Designing a nanobody against a CENP-V/GFA domain protein

Our target is a CENP-V/GFA domain-containing protein from Agaricaceae.

Target sequence: MSTKTELAEVRRGSCLCGAVRYEVQGDPIRFMTCHCINCRKATGTAFMSNGLFPRNVAQRFRLVSGQEKLKVFLDKGTTSGVPLSRHFCRECGSNVVNVSKDPEKSKQYIAVAMGSLDDDMHWLPTGQFFPEQKRHWVVGIHMAEAKPT

Starting nanobody, numbered sequentially like the target: QVQLQESGGGLVQAGESLRLSCAASGGTSSLLEMGWFRQAPGKEREFVASIELRDGTTYAMDFVKGRFTISRDNSKNTLYLQMNSLKPEDTAVYYCAANTDVDGSGDPSIYTYWGQGTQVTVSS

Computed backbone of the complex, before any changes:
């Protein structure tokens, strides 16, 4: 019996030092890995994991505290040509969320750095952005609906 | 409690310039973004431009691109909208808005604080 069909679960996220805290409600519209050079440089990792959460419904993403510590970098070098605002904690450097400067996209969703979620999550990525830029040694990511072999 | 007060509106002729100001006071340390909206009679409130308070980066809608410039002073207490090459269709009440969440990107429902508005009228 599912008791959650009417109420979406609230999940909490934070930066490494805990100064920046947010909440998301419900499931992401899409969970993607991004292998582009900018995401690798922004995170210092092999790829960024992105959960796209809706913004056009009441408070599906909410910044709870630490607004004064949240810094932004406007990444104008995106492949699409649309700038991306990358939000990170100025104290510890943790990436938290990204927002497209395309008003239509940013009305629909906000991209949460999935590594910043505190609560347990069971979602699998459903796709990859820029797989042609993937580091050759990155293999075996468990994807939802992976192609049959 | 943040309070926003617009000024600088008025009547101008087409082709002229006008600069709007928005003074922010109160607990402004939690503000992440400020922006300008406008509302013409009988129309919905429309996003014009915004500025990210932490790094000063700006965004403006295509219908004003190249004509309007959003900026702020170094104290970060006053927001400006420089409006050049004004057209009669720019006639509206202009509102200053501020946000304590990550950027609102043109969605008025995300902005927490609003000014009372200042009238801009552009005659032909």

Every structure here is a computer model, and every binding outcome is a prediction rather than a measurement.

We begin with R54V and Y59I in the binder's CDR2, which together are predicted to impair binding severely. R54 only grazes target Q67, L70 and V72, while Y59 lies against target K101 and hydrogen bonds to its backbone. Neither replacement side chain can hydrogen bond, but without a reliable model we cannot assign the blame.

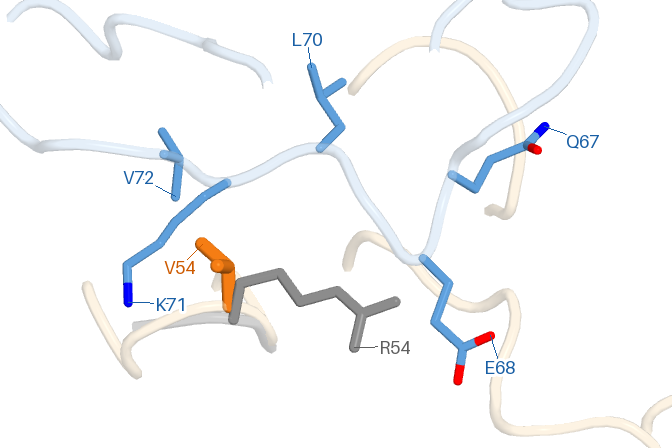
Binder mutation R54V near target Q67, L70 and V72, with the old side chain gray, the new one orange and target residues blue. Dashes in these pictures mark polar contacts in a single prediction; only those that persist from model to model count as bonds in the text.

Next, L32Y with D103N is predicted to impair binding. In CDR1, L32 rests against target Q67. In CDR3, D103 touches target V99 and forms a salt bridge with target K101. Added bulk or lost charge could be responsible, though the variant's placement is too uncertain to tell.

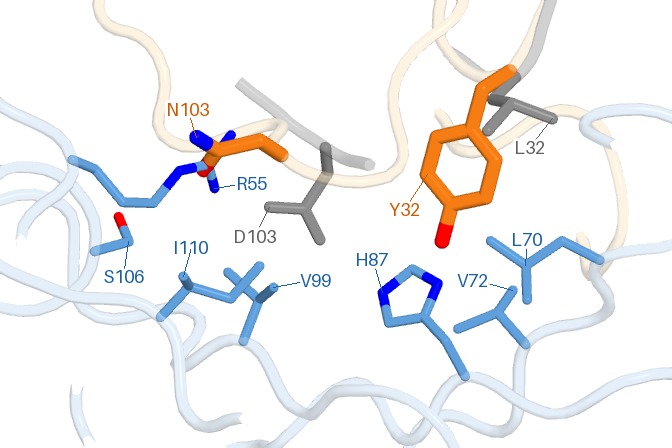
Binder mutations L32Y and D103N, with target R55, L70, V72 and V99.

Combining D55Y and D101N is predicted to impair binding sharply. Binder D55 merely brushes target V72, while binder D101 touches target F61 and hydrogen bonds to the backbone of target L63. Both mutations remove a negative charge, and no dependable complex emerges to separate their effects.

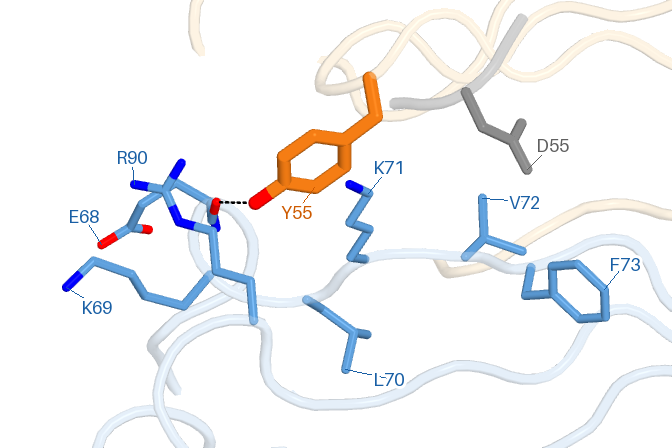
Binder mutation D55Y beside target K71, V72 and F73.

Now take T57W, which is predicted to improve binding. Threonine touches only target L74, whereas the broad tryptophan ring also reaches target P83 and K101, plausibly burying more nonpolar surface. The binder shifts too: its D55 gains a hydrogen bond to target S85 and a salt bridge to target K101, while its D103 loses that lysine and its E52 leaves target V72. This becomes the best design so far.

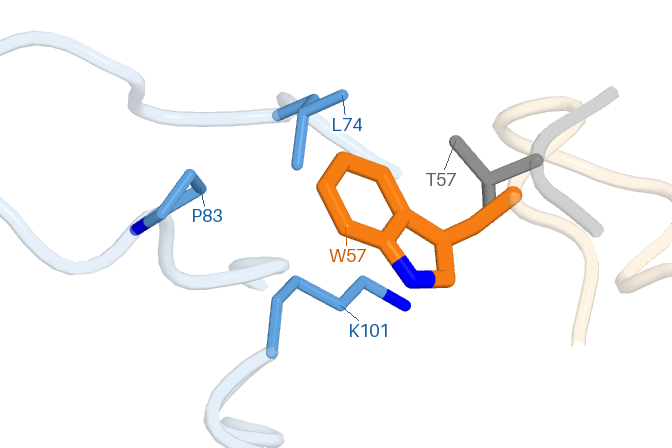
Binder mutation T57W with target L74, P83 and K101.

For D101L with D103T, the prediction is greatly impaired binding. Binder D101 now sits against target R62 and L63, still bonding to the L63 backbone, which a leucine side chain cannot do. Binder D103 uses its own backbone to hold target R55. The variant has no trustworthy placement, so the cause stays open.

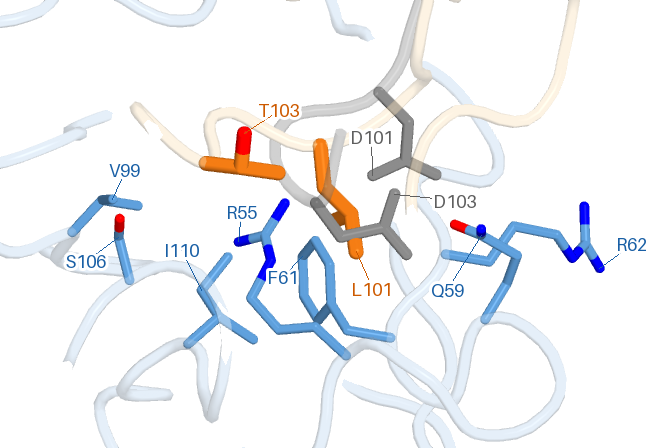
Binder mutations D101L and D103T near target R55, F61 and R62.

The pair E33D and D103P is predicted to improve binding. Binder position 33 has no stable contact before or after. Proline at 103 keeps the backbone hydrogen bond to target R55 and nestles against target L63, H87 and I110, a largely nonpolar patch that probably suits its ring better than a charge. Binder D101 now pairs with target L63 backbone to backbone. Proline is the likelier contributor, though it is not tested alone, and we carry both mutations forward.

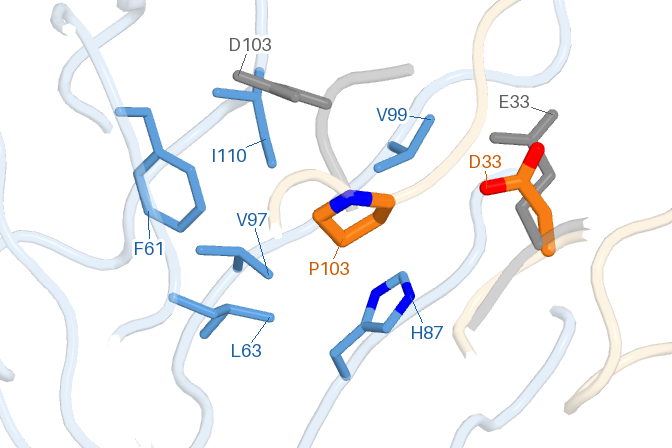
Binder mutations D103P and E33D, with target L63, H87, V99 and I110.

On its own, D101N is predicted to leave binding essentially unchanged. Asparagine, like aspartate, leans on target R62 and keeps the backbone pairing with target L63, so the charge seems dispensable here. We keep aspartate for now.

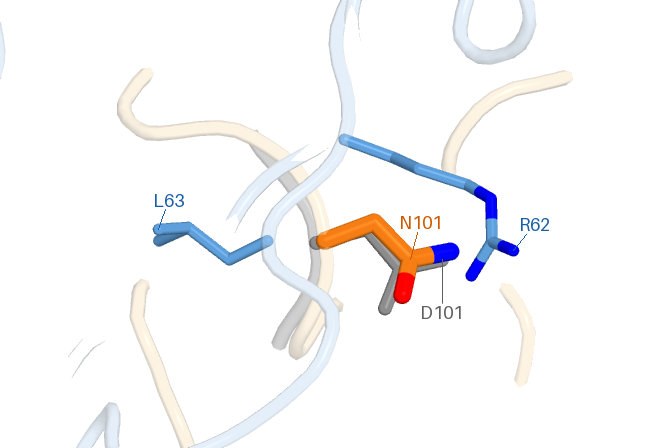
Binder mutation D101N beside target R62 and L63.

With E52R, we see a steep predicted impairment of binding. In the best design so far, binder E52 forms a salt bridge with target K101. Arginine would put a positive charge beside that lysine, a likely explanation, although the variant yields no reliable structure.

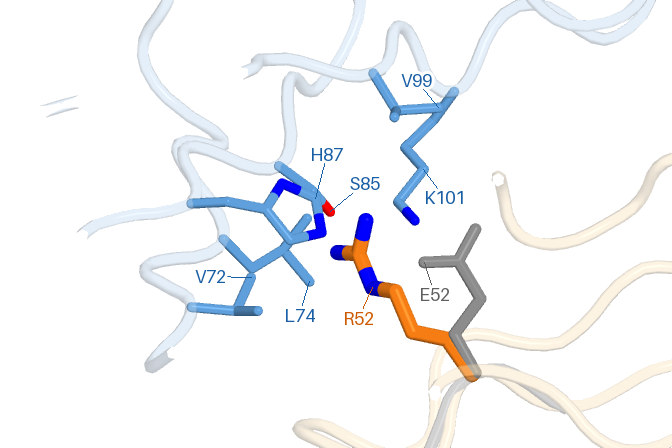
Binder mutation E52R near target S85, H87 and K101.

Y59N makes little difference to predicted binding. By this point the binder's tyrosine only skims target K101 and S106, and asparagine makes no lasting contact. There seems to be little to lose here, and tyrosine stays.

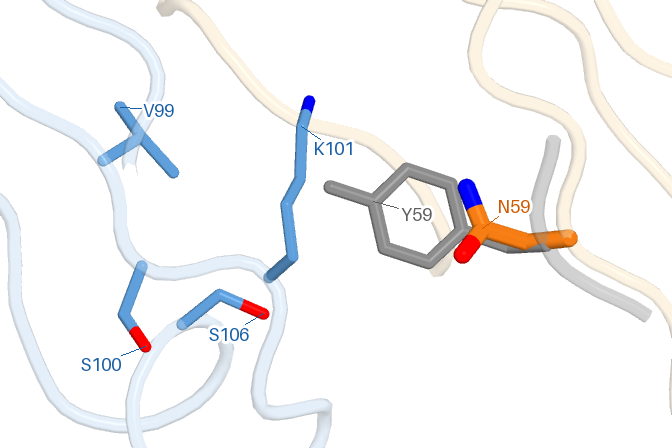
Binder mutation Y59N near target K101 and S106.

Putting T100R together with D101N is predicted to improve binding. The contacts do not explain it: binder position 100 keeps its backbone hydrogen bond to target Q67, and 101 keeps its hold on target R62 and L63. Since D101N alone was neutral, arginine probably supplies the gain. Both enter the best design so far.

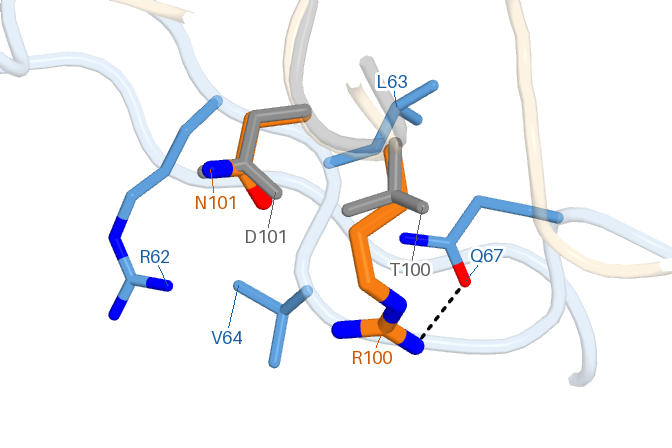
Binder mutations T100R and D101N with target R62, L63 and Q67.

N101R with P103M is predicted to impair binding heavily. Binder N101 lies against target R62, where arginine could be repelled. Binder P103 fits against target H87, V99 and I110, and methionine gives up its compact, rigid ring. With no credible complex, both explanations remain guesses.

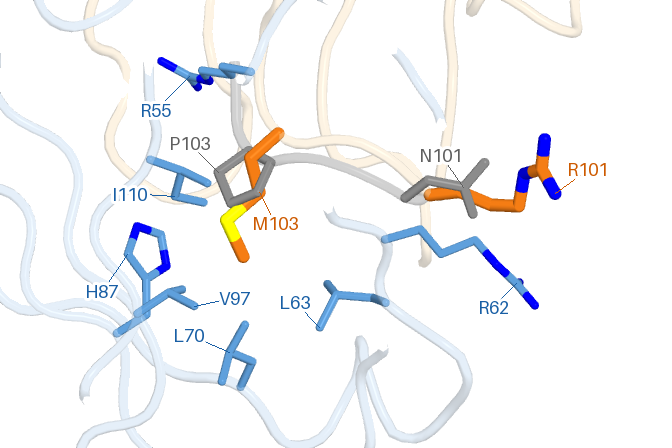
Binder mutations N101R and P103M among target R62, H87 and I110.

What about W57T with N99T? This variant is predicted to impair binding substantially. Binder position 99 has no persistent contact either way. At 57, threonine hydrogen bonds to target K101 but gives up the ring's coverage of target L74, P83 and K101. Given the earlier result with T57W, that lost surface is the likely cause.

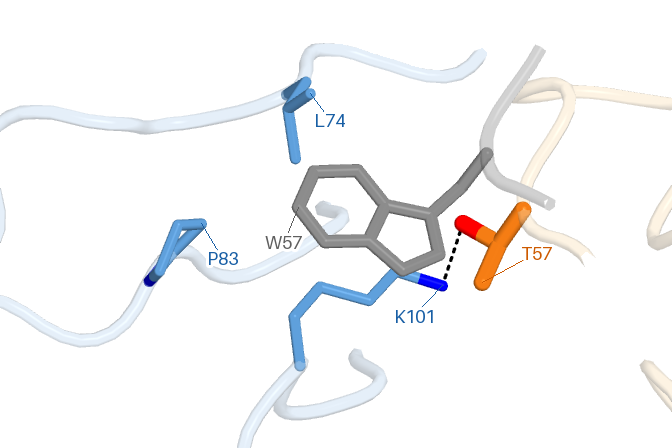
Binder mutation W57T with target L74, P83 and K101.

We turn to G106T and I110D in CDR3, which are predicted to improve binding. Binder I110 hardly reaches target R55 and N56, whereas aspartate forms a salt bridge with target R60. Binder position 106 makes no consistent contact, and binder V102 and G104 lose contacts with target R55. The new charge pair plausibly outweighs those losses, though neither mutation is isolated. We keep both.

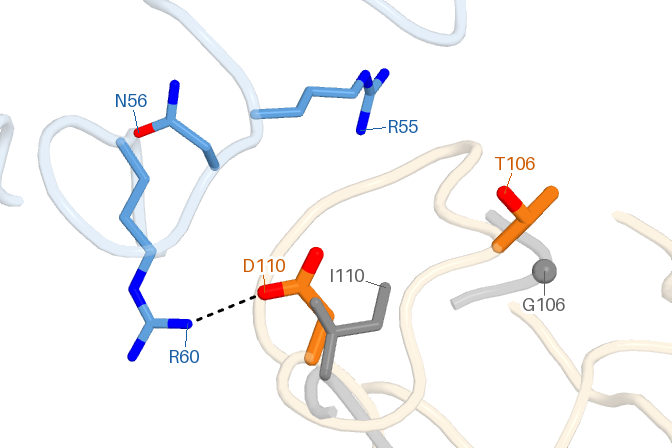
Binder mutations I110D and G106T, with target R55, N56 and R60.

Reverting with N101D has no appreciable effect on predicted binding. The contact with target R62 fades, but the backbone pairing with target L63 survives, again suggesting that either residue serves. Asparagine stays.

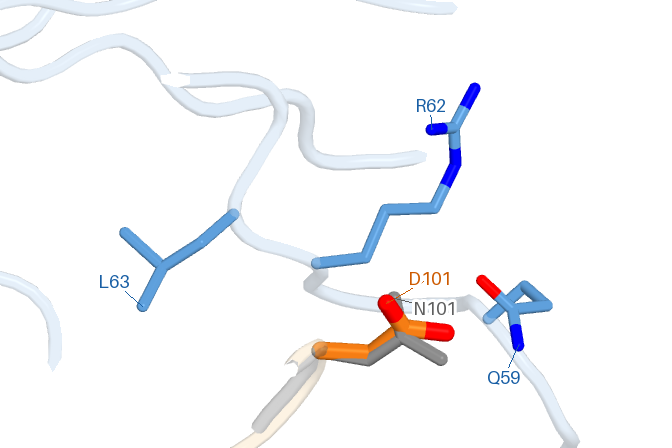
Binder mutation N101D beside target R62 and L63.

In CDR1, S30R leaves predicted binding about the same. Serine scarcely meets target Q67 and E68, while arginine lies against both and forms a salt bridge with E68. However, hydrogen bonds from binder Y59 to target K101 and from binder R100 to target Q67 disappear, perhaps cancelling the gain. We retain serine.

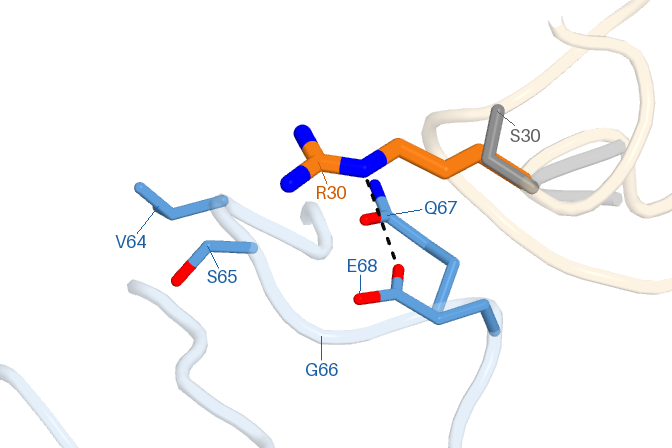
Binder mutation S30R with target Q67 and E68.

D55W is predicted to impair binding drastically. Binder D55 touches target V72, hydrogen bonds to target S85 and pairs with the charge of target K101. Tryptophan lacks that charge and is much larger. No convincing complex forms, but the result echoes the variant containing D55Y and suggests that this site needs a small acidic residue.

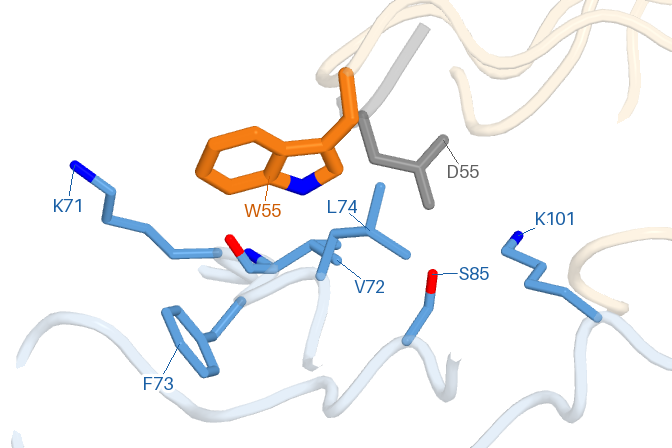
Binder mutation D55W near target V72, S85 and K101.

The overall best design therefore carries E33D, T57W, T100R, D101N, D103P, G106T and I110D. It is predicted to bind far better than the starting nanobody, and its interface is modeled with confidence.

Final sequence: QVQLQESGGGLVQAGESLRLSCAASGGTSSLLDMGWFRQAPGKEREFVASIELRDGWTYAMDFVKGRFTISRDNSKNTLYLQMNSLKPEDTAVYYCAANRNVPGSTDPSDYTYWGQGTQVTVSS

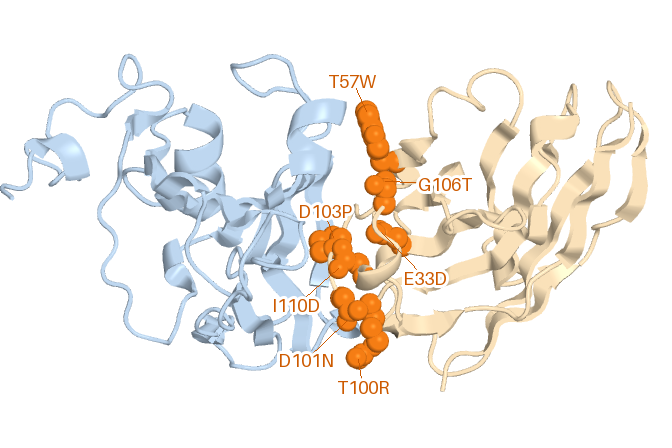
The whole final complex, with the target pale blue, the binder pale orange and side chains that differ from the start as orange spheres.

So what does this target want? In CDR2, the predictions favor acidic residues at binder positions 52 and 55 around target K101, and a large aromatic at 57 covering target L74 and K101. Binder R54 hydrogen bonds to the backbone of target Q67 and L70, while in CDR1, L32 rests on target L63 and Q67.

In CDR3, they favor arginine at 100 beside target Q67, and asparagine or aspartate at 101, pairing with the backbone of target L63. The best model has compact nonpolar residues next, with V102 on target F61 and P103 against target H87, V99 and I110, and then an acid at 110 facing target R60.

The predictions argue against a positive charge at binder position 52, bulky aromatics at 55 and shrinking the residue at 57. Leucine or arginine at 101 and replacements for proline at 103 also call for caution, although these appear only in paired mutations.